# Reading an Antibody Interface on a DUF2007 Domain-Containing Protein

## The sequences and the site

The target is a DUF2007 domain-containing protein from Bacillota, possibly one domain of a longer chain. The binder is an antibody Fv with a heavy chain (HC) and a light chain (LC). Its residues are numbered straight along each chain, not by an antibody scheme.

Target sequence: MNYCENCYHLTNQERCPYCHSAALREVHDDDYCFLITQSAIWCEAIKETLEQHHIVYECIQEMGSGLSLKVGPYLENYHFYVPYHQYAQAQELMKRFEDSQ

Starting design, HC and LC: VH: EVQLQESGPSLVKPSQTLSLTCSVTGDSVTSGSGSWIRKFPGNKLEYMGYISSGGSTYYHPSLKSRISITRDTSKNQYYLQLNSVTTEDTATYYCARSLLKYWGQGTSVTVSS VL: DIVLTQSPATLSVTPGDSVSLSCRASQSVSDLLHWYQQKSHESPRLLIKYASTLESGIPSRFSGSGSGTDFTLSINSVETEDFGMYFCQQLLSLPLTFGGGTKLEIK

In silico complex, binder last:
């Protein structure tokens, strides 16, 4: 399993399919991996879910691109990252939020 | 524990602007998303929109042209402004936090001549 | 918008009866469905989160089940304080939407 050092996604490919970077290496247990992006309204529910299962996480708020014409909730996304050794458990828990929009 | 309390006029004339305040205690308006919900006569609930912890807003598409949700972080308050009201805007208005876990007591608003 | 249809509109029961309330979604909402109680002149009170998780402080006679499109709120041995309105609400997509409610009233 490869780890993209540019966007923190996991992949088995030689280039990151998400950001196209070639900066890939083997993932380590303590690497913070991208988990899910969600809008502000679901952020507290995701935090509660992860904390309830004792999963360590980072949550980073991103406003949309400066070149984007998005307004309101579509400009404010929250990105969650978890250590690789908790990634599989966290991913299973996030299934309920995958299609939330 | 978060507590919310709505305040504002109970009677508004058609075509005027409805302005409501939600006073928050026990947590900061910058620590989560604040939502507005209304309940029409006949018990129909409508989600109106929110303002996020970072200040970005979402509005229900049917209200988008006439709704504004804002906040004052120093007073720890949310505000709802609904322009050009009609009798169809007669409802009980609620503010809420934490994905609608915590609700205010609601404030009844009648739109009538 | 995701439409939630609650049935029946009204349930008339005697305290001690056990009841089930239905909520059906126009599309799958996974388990992203909450149940609320609203008594006269009160704000909504969260009972069940994520279809089946009992909220802290809610009596164990309340339970929720279902996933996808069909959901049930059950009250085992209704007590006098349980009379009022019950609403389901989906959390899959904005706008968040509510069911039309079920009124639980004394027979």
């Amino acid at each position: 399993m490869n780890y993209c050092e540019n966007c923190y996604h996991l992949t088995n490919q030689e280039r990151c399919p998400y950001c196209h970077s070639a900066a890939l290496r083997e993932v380590h247990d303590d690497d913070y991996c991208f988990l899910i992006t969600q809008s502000a309204i679901w952020c507290e529910a995701i935090k509660e879910t992860l904390e309830q299962h004792h999963i360590v996480y980072e949550c980073i708020q991103e406003m949309g691109s400066g070149l984007s014409l998005k307004v309101g909730p579509y400009l404010e996304n929250y990105h969650f990252y978890v250590p690789y050794h908790q990634y599989a458990q966290a991913q299973e828990l996030m299934k309920r939020f995958e299609d939330s929009q | 524990e978060v507590q919310l309390q709505e305040s504002g006029p109970s009677l508004v004339k058609p075509s005027q602007t409805l302005s409501l305040t939600c006073s928050v205690t026990g947590d900061s308006v910058t620590s989560g998303s604040g939502s507005w919900i209304r309940k029409f006569p006949g018990n129909k609930l409508e989600y109106m929109g929110y303002i996020s912890s970072g200040g970005s807003t979402y509005y229900h598409p049917s209200l988008k042209s006439r709704i504004s949700i804002t906040r004052d972080t120093s007073k720890n308050q949310y505000y709802l402004q609904l322009n050009s009201v009609t009798t169809e805007d007669t409802a009980t208005y609620y503010c809420a936090r934490s994905l609608l876990k915590y609700w205010g007591q609601g404030t009844s608003v009648t739109v009538s001549s | 918008d995701i439409v939630l249809t609650q049935s029946p509109a009204t349930l008339s029961v005697t305290p001690g009866d056990s009841v089930s309330l239905s909520c059906r979604a126009s599309q799958s909402v996974s388990d992203l469905l909450h149940w609320y109680q609203q008594k006269s002149h009160e704000s909504p009170r969260l009972l069940i989160k994520y279809a089946s998780t009992l909220e802290s402080g809610i009596p164990s006679r309340f339970s929720g089940s279902g996933s996808g499109t069909d959901f049930t709120l059950s009250i085992n041995s209704v007590e006098t304080e349980d009379f009022g309105m019950y609403f389901c609400q989906q959390l899959l997509s904005l706008p968040l939407t509510f069911g039309g409610g079920t009124k639980l009233e004394i027979k």

All structures and effects described here come from computation on modelled interfaces; none has been measured in an experiment.

The site combines a helix (target Ala40 to Thr49), a loop (Pro73 to Glu76) and the C-terminal end of the chain (Lys95 to Gln101). In the starting model, HC Tyr50 packs against target Ala40 and Ile41, while neighbouring CDR-H2 residues hydrogen-bond to target Glu76 and Tyr78. On the light chain, Asp31 forms a salt bridge with target Arg96, and Lys49 forms one with target Glu48. CDR-L3 lies along Trp42 and the C-terminal residues.

## CDR-H2 and CDR-L3: the loop and the C-terminal end

The first design combines HC p.Gly54Ser + LC p.Leu92His, in CDR-H2 and CDR-L3. It is predicted to bind more tightly than the starting design and becomes the running best. At HC 54, a backbone hydrogen bond to target Glu76 gives way to one from the serine side chain. LC His92 loses leucine's packing on target Asp99 but keeps its backbone hydrogen bonds to Ser100 and Gln101. A polar side chain plausibly suits acidic Glu76 and Asp99, although the two mutations' shares cannot be separated.

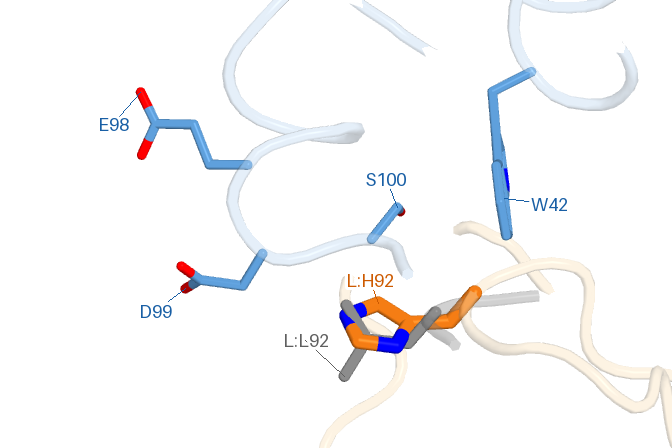
Close-up of LC p.Leu92His, with the old side chain in gray, the new one in orange, and target Trp42, Glu98, Asp99 and Ser100 in blue. Each close-up shows one of several predicted models, with close polar atoms joined by dashes; some don't hold up in repeat predictions, and the text doesn't count them.

## CDR-L1: the arginine and phenylalanine of the C-terminal helix

The next design carries LC p.Leu32Phe in CDR-L1. Predicted affinity decreases greatly, and the running best is unchanged. Leu32 packs on target Arg96 and Phe97; with phenylalanine, the model offers no dependable placement of the binder. The larger aromatic ring may be too bulky for this spot.

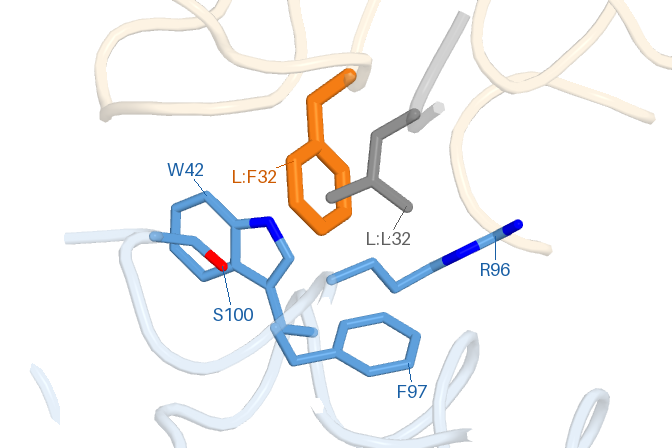
Close-up of LC p.Leu32Phe beside target Trp42, Arg96, Phe97 and Ser100.

One position away, the design with LC p.Asp31Ile is predicted to be strongly deleterious, so Asp31 stays. This aspartate packs on target Arg96 and pairs with it in a salt bridge. Isoleucine has no charge with which to replace that pairing, a likely reason for the loss, and the predicted complex is no longer reliable.

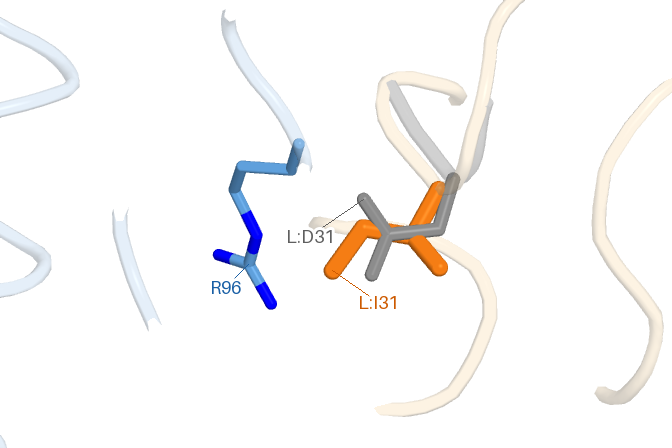
Close-up of LC p.Asp31Ile, laid onto the earlier design's pose, with target Arg96.

## CDR-H2: around Glu76 and Ala40

Attention returns to the heavy chain with HC p.Ser54His, at a position already altered once. The mutation is predicted to be neutral, and the running best keeps Ser54. The serine's hydrogen bond to target Glu76 disappears, while histidine packs on and hydrogen-bonds to target Gln61 and Tyr78. One set of polar contacts seems to replace another without net gain.

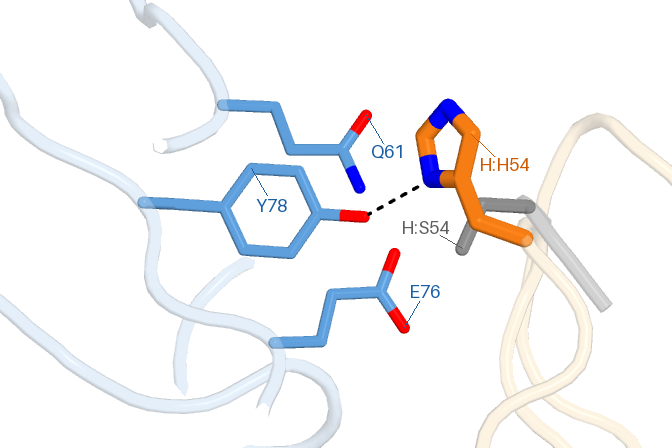
Close-up of HC p.Ser54His near target Gln61, Glu76 and Tyr78.

In the same loop, the next design has HC p.Ser52Leu. It is predicted to bind far more weakly and is not carried forward. Ser52 makes only light contact with target Ala40 and Glu76 in this model, whereas Leu52 packs on Ala40. The added nonpolar contact does not translate into a predicted benefit; a greasy side chain beside acidic Glu76 is one plausible reason.

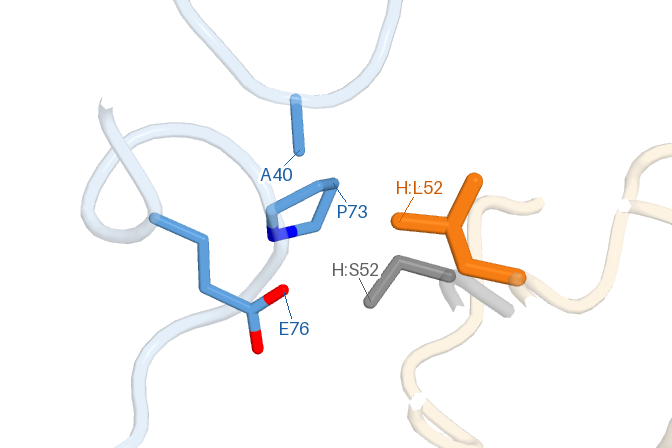
Close-up of HC p.Ser52Leu with target Ala40, Pro73 and Glu76.

## CDR-L3: Trp42 and the end of the chain

Three mutations in CDR-L3 come together in the following design: LC p.His92Leu + LC p.Ser93Gln + LC p.Leu94Thr. The combination is predicted to impair binding severely, leaving the running best in place. Before the change, His92 makes backbone hydrogen bonds to target Ser100 and Gln101, Ser93 lies lightly against Trp42 and Gln101, and Leu94 packs on Ile41 and Trp42 while pairing through its backbone with Gln101. Afterwards none of the three has a trustworthy position. The result cannot be assigned to any one of them.

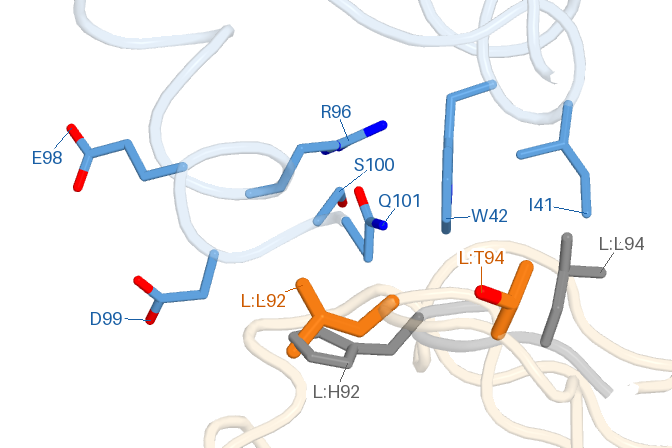
Close-up of LC p.His92Leu and LC p.Leu94Thr among target Ile41, Trp42, Arg96, Glu98, Asp99, Ser100 and Gln101.

## CDR-L2: between Glu48 and Arg96

The design with LC p.Tyr50Gln alters CDR-L2. Predicted affinity falls sharply, and Tyr50 is retained. The tyrosine hydrogen-bonds to target Glu48 and packs on both Glu48 and Arg96. Glutamine is polar but has no aromatic ring, which may explain why the modelled interface loses its definition.

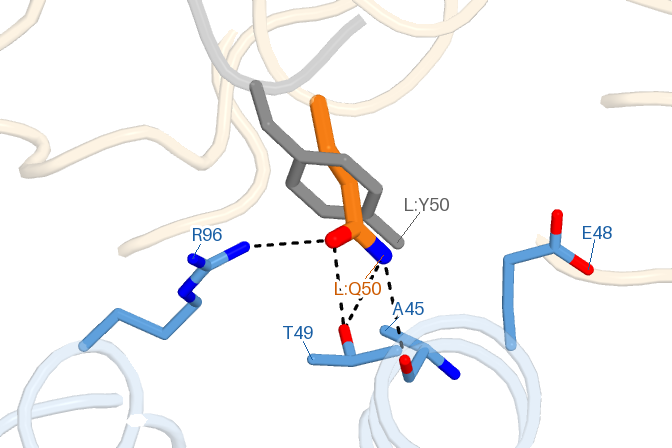
Close-up of LC p.Tyr50Gln beside target Ala45, Glu48, Thr49 and Arg96.

## CDR-L1 and CDR-H1: two small side chains

LC p.Ser30Thr is a small change in CDR-L1. It is predicted to improve binding and enters the running best. Threonine keeps serine's hydrogen bond to the backbone of target Arg96 and its packing on that residue. Nearby, the LC His92 side chain gains a hydrogen bond to the backbone of Glu98, while the residue's backbone pairing with Gln101 is lost. Threonine's extra methyl group may add a little favorable nonpolar contact.

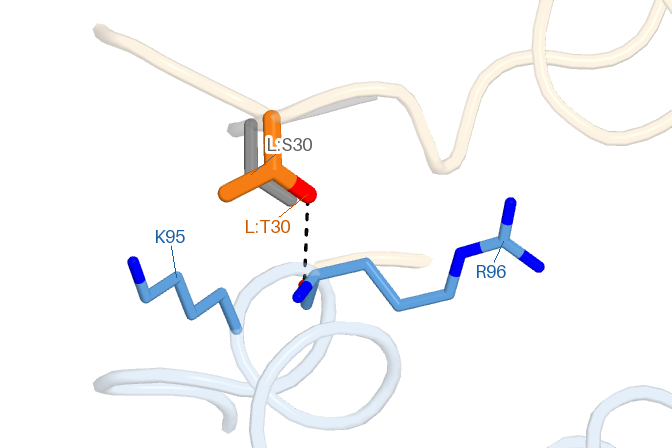
Close-up of LC p.Ser30Thr with target Lys95 and Arg96.

In CDR-H1, the next design makes HC p.Ser33Gly. Predicted affinity increases, and this version becomes the running best. The serine bonds to target Glu44 through both its backbone and its side chain; glycine keeps only the backbone hydrogen bond. Meanwhile HC Tyr50, Ser56 and Tyr58 all gain packing on target Leu75. Those new contacts may offset the lost side-chain bond.

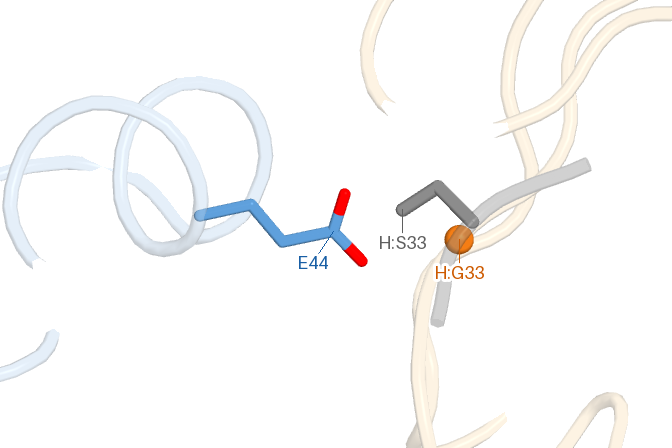
Close-up of HC p.Ser33Gly near target Glu44.

## CDR-L2 again: a charged side chain

The design with LC p.Tyr50Asp revisits the CDR-L2 tyrosine. It is predicted to bind far more weakly, so the running best stands. Asp50 forms a salt bridge with target Arg96, but the packing on Ala45, Glu48 and Arg96 disappears, along with the hydrogen bond to Glu48. HC Tyr59 also loses its packing on Pro73. The new charge pair seems not to compensate for the missing aromatic ring, and it places a negative charge near acidic Glu48.

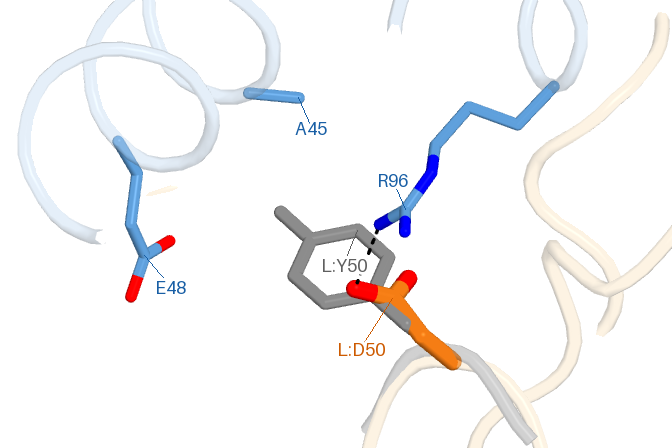
Close-up of LC p.Tyr50Asp with target Ala45, Glu48 and Arg96.

## CDR-H2 and CDR-L3: Ile41 and its surroundings

A pair follows, one mutation on each chain: HC p.Thr57Lys + LC p.Leu96Tyr. Together they are predicted to be strongly deleterious, and neither is kept. Thr57 lightly touches target Pro73, Tyr74 and Leu75, and Leu96 lightly touches Ile41. Both replacements are larger, which may be hard to accommodate, and no clear interface emerges from the model. Which of the two matters more is unknown.

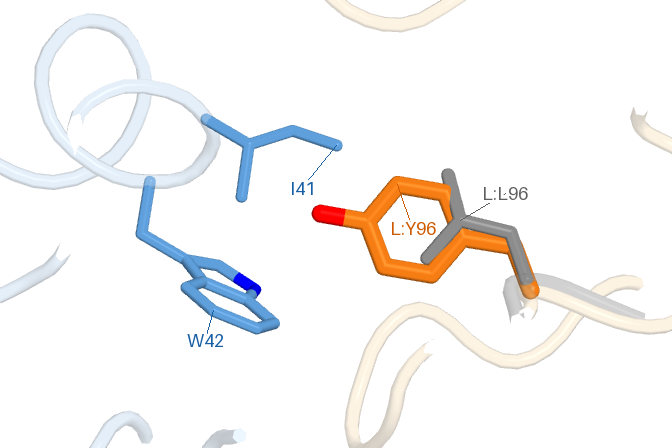
Close-up of LC p.Leu96Tyr, laid onto the earlier design's pose, with target Ile41 and Trp42.

LC p.Leu91Phe, also in CDR-L3, makes up the next design. Its predicted effect is neutral, and Leu91 remains. Leucine's backbone hydrogen bond to target Trp42 is lost, while phenylalanine packs on Ile41, Trp42 and Ala45. The gain in aromatic packing appears to balance the lost hydrogen bond.

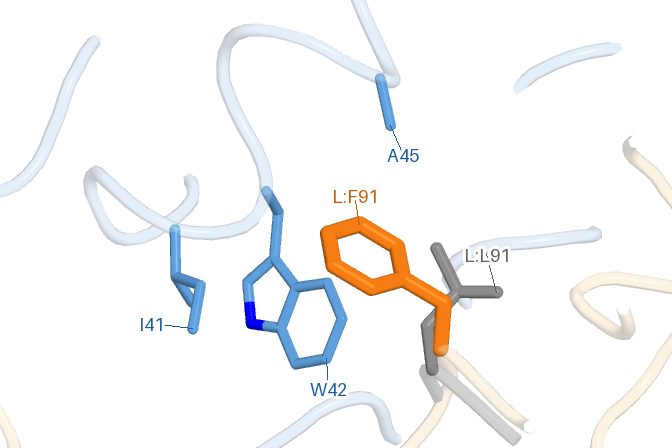
Close-up of LC p.Leu91Phe beside target Ile41, Trp42 and Ala45.

Another cross-chain pair is HC p.Tyr50Arg + LC p.Leu96Lys. Binding is predicted to be greatly impaired, and the running best does not change. HC Tyr50 packs on target Ile41 and Leu75, and LC Leu96 lies lightly against Ile41. Both mutations bring positive charge to a largely nonpolar patch, a plausible cause of the poorly defined interface, but their effects cannot be told apart.

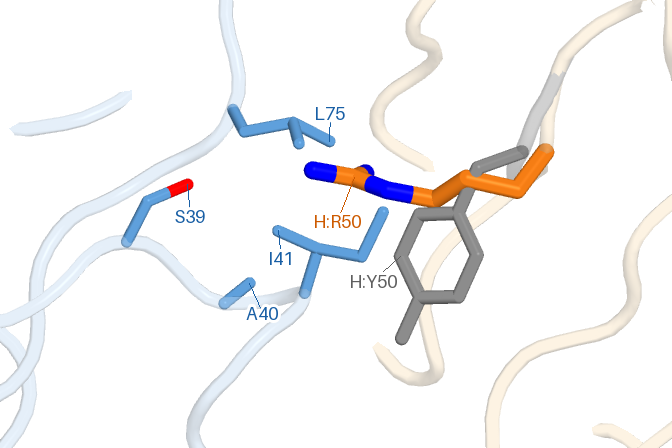
Close-up of HC p.Tyr50Arg, laid onto the earlier design's pose, with target Ser39, Ala40, Ile41 and Leu75.

## CDR-H2, CDR-H3 and CDR-L3: three contacts at once

The next design joins HC p.Ser56Gly + HC p.Leu99Ser + LC p.Leu94Thr. It is predicted to bind more tightly and replaces the running best. Gly56 gives up serine's hydrogen bond to target Glu76 and its packing on Leu75. Ser99 exchanges leucine's packing on Ala45 for a backbone hydrogen bond to Glu44. Thr94 keeps its packing on Ile41 and Trp42 and its backbone pairing with Gln101, and adds a side-chain hydrogen bond to the backbone of Gln101. That extra polar contact may help, but the gain belongs to the trio as a whole.

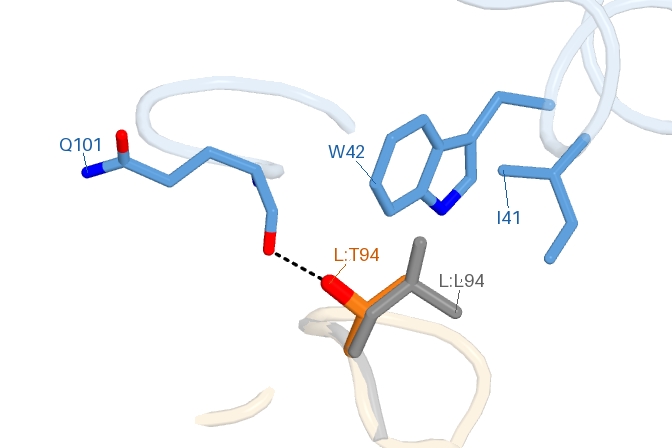
Close-up of LC p.Leu94Thr with target Ile41, Trp42 and Gln101.

## CDR-L2 once more: a short side chain

LC p.Tyr50Ser places a small polar residue in CDR-L2. The mutation is predicted to be strongly deleterious, and Tyr50 is kept. Its packing on target Ala45, Glu48 and Arg96 and its hydrogen bond to Glu48 have no credible replacement in the model. Serine, like glutamine and aspartate, lacks the aromatic ring, which probably matters here.

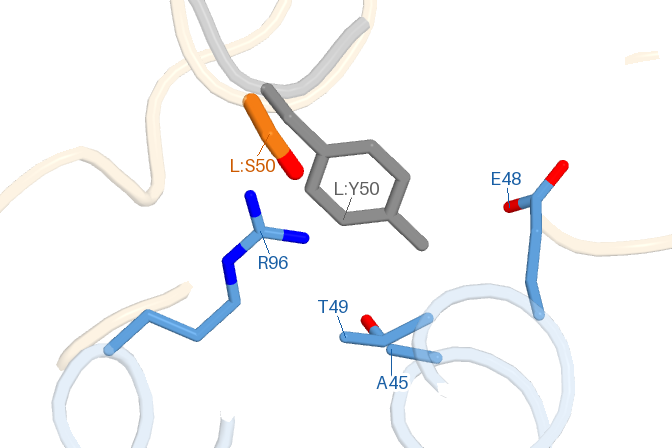
Close-up of LC p.Tyr50Ser, laid onto the earlier design's pose, with target Ala45, Glu48, Thr49 and Arg96.

## CDR-H2: the tyrosine facing Ile41

The design with HC p.Tyr58Thr shortens a CDR-H2 side chain. It is predicted to bind more weakly, and the running best is retained. Tyr58 packs on target Ile41, whereas Thr58 only brushes Leu75. Other contacts fade too: HC Tyr50 with Leu75, HC Tyr59 with Pro73, and the backbone pairing of HC Thr57 with Tyr74. HC Ser54 gains a hydrogen bond to Tyr78, apparently too little to make up for the lost aromatic packing.

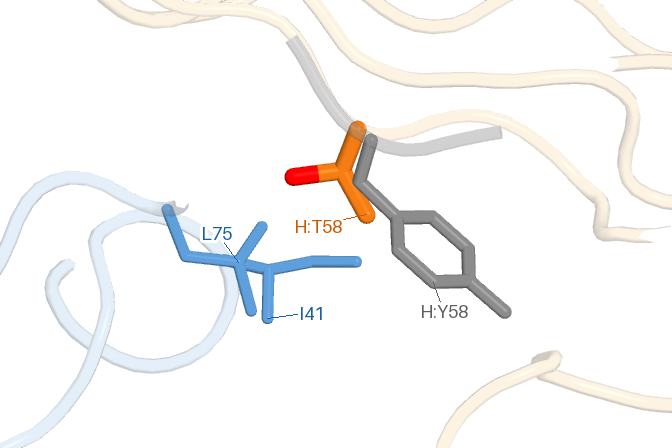
Close-up of HC p.Tyr58Thr near target Ile41 and Leu75.

## CDR-L1 and the light-chain framework: the charged pairs

One design changes three light-chain residues: LC p.Asp31Lys + LC p.Leu32Ile + LC p.Lys49His. Predicted affinity drops steeply, and none of the three is adopted. Asp31 and Lys49 form salt bridges with target Arg96 and Glu48, while Leu32 packs on Arg96 and Phe97. Lysine at 31 would set positive charge against Arg96, a likely problem, though the separate contributions remain unresolved and the modelled contacts cannot be relied on.

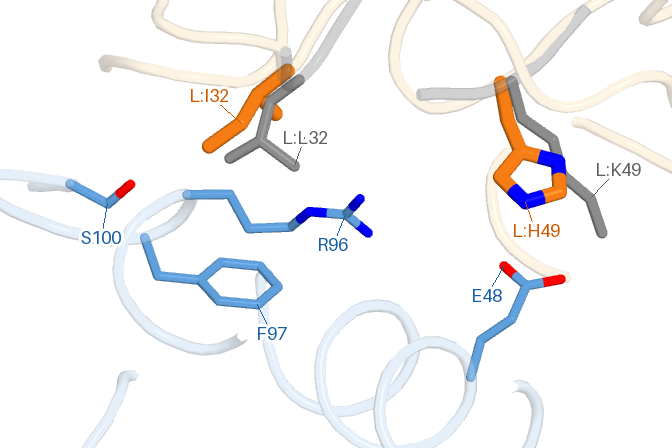
Close-up of LC p.Leu32Ile and LC p.Lys49His, laid onto the earlier design's pose, with target Glu48, Arg96, Phe97 and Ser100.

## The final design and what this target wants

The overall best is the design that includes HC p.Ser56Gly + HC p.Leu99Ser + LC p.Leu94Thr on top of the earlier accepted mutations. It is predicted to bind much more tightly than the starting design.

Final design, HC and LC: VH: EVQLQESGPSLVKPSQTLSLTCSVTGDSVTSGGGSWIRKFPGNKLEYMGYISSSGGTYYHPSLKSRISITRDTSKNQYYLQLNSVTTEDTATYYCARSSLKYWGQGTSVTVSS VL: DIVLTQSPATLSVTPGDSVSLSCRASQSVTDLLHWYQQKSHESPRLLIKYASTLESGIPSRFSGSGSGTDFTLSINSVETEDFGMYFCQQLHSTPLTFGGGTKLEIK

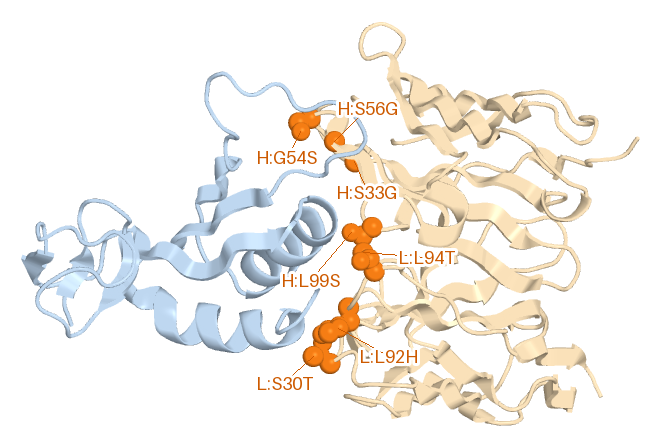
The whole final complex, with the target in pale blue, the binder in pale orange, and the side chains that differ from the start as orange spheres.

The predictions favor a binder that meets each part of this site with matching chemistry. Against target Arg96, they favor an acidic residue at LC 31, since isoleucine alone is costly there. LC 50 calls for tyrosine, packed between Ala45, Glu48 and Arg96; glutamine, aspartate and serine all fare far worse, even when aspartate gains a salt bridge. At LC 32, leucine is preferred to phenylalanine, while isoleucine has been tried only in company. LC Lys49 matches the charge of Glu48, but its importance has not been isolated.

Around target Ile41 and Leu75, the predictions favor keeping HC Tyr58, and probably HC Tyr50, whose replacement by arginine was tested only alongside another mutation. Near Glu76, small polar residues suit HC 52 and 54: leucine at 52 is costly, while histidine at 54 is tolerated. Glycine at HC 33 and threonine at LC 30 are each favored on their own.

Along Trp42 and the C-terminal end, backbone hydrogen bonds from CDR-L3 recur, and LC 91 accepts either leucine or phenylalanine. Threonine at LC 94 appears in both a favorable and an unfavorable combination, so its value depends on context or on its partners. The same caution applies to histidine at LC 92, glycine at HC 56 and serine at HC 99. The clearest things to avoid are losing the negative charge at LC 31 and the aromatic ring at LC 50; larger or charged residues at LC 96 are also suspect, though never tested alone.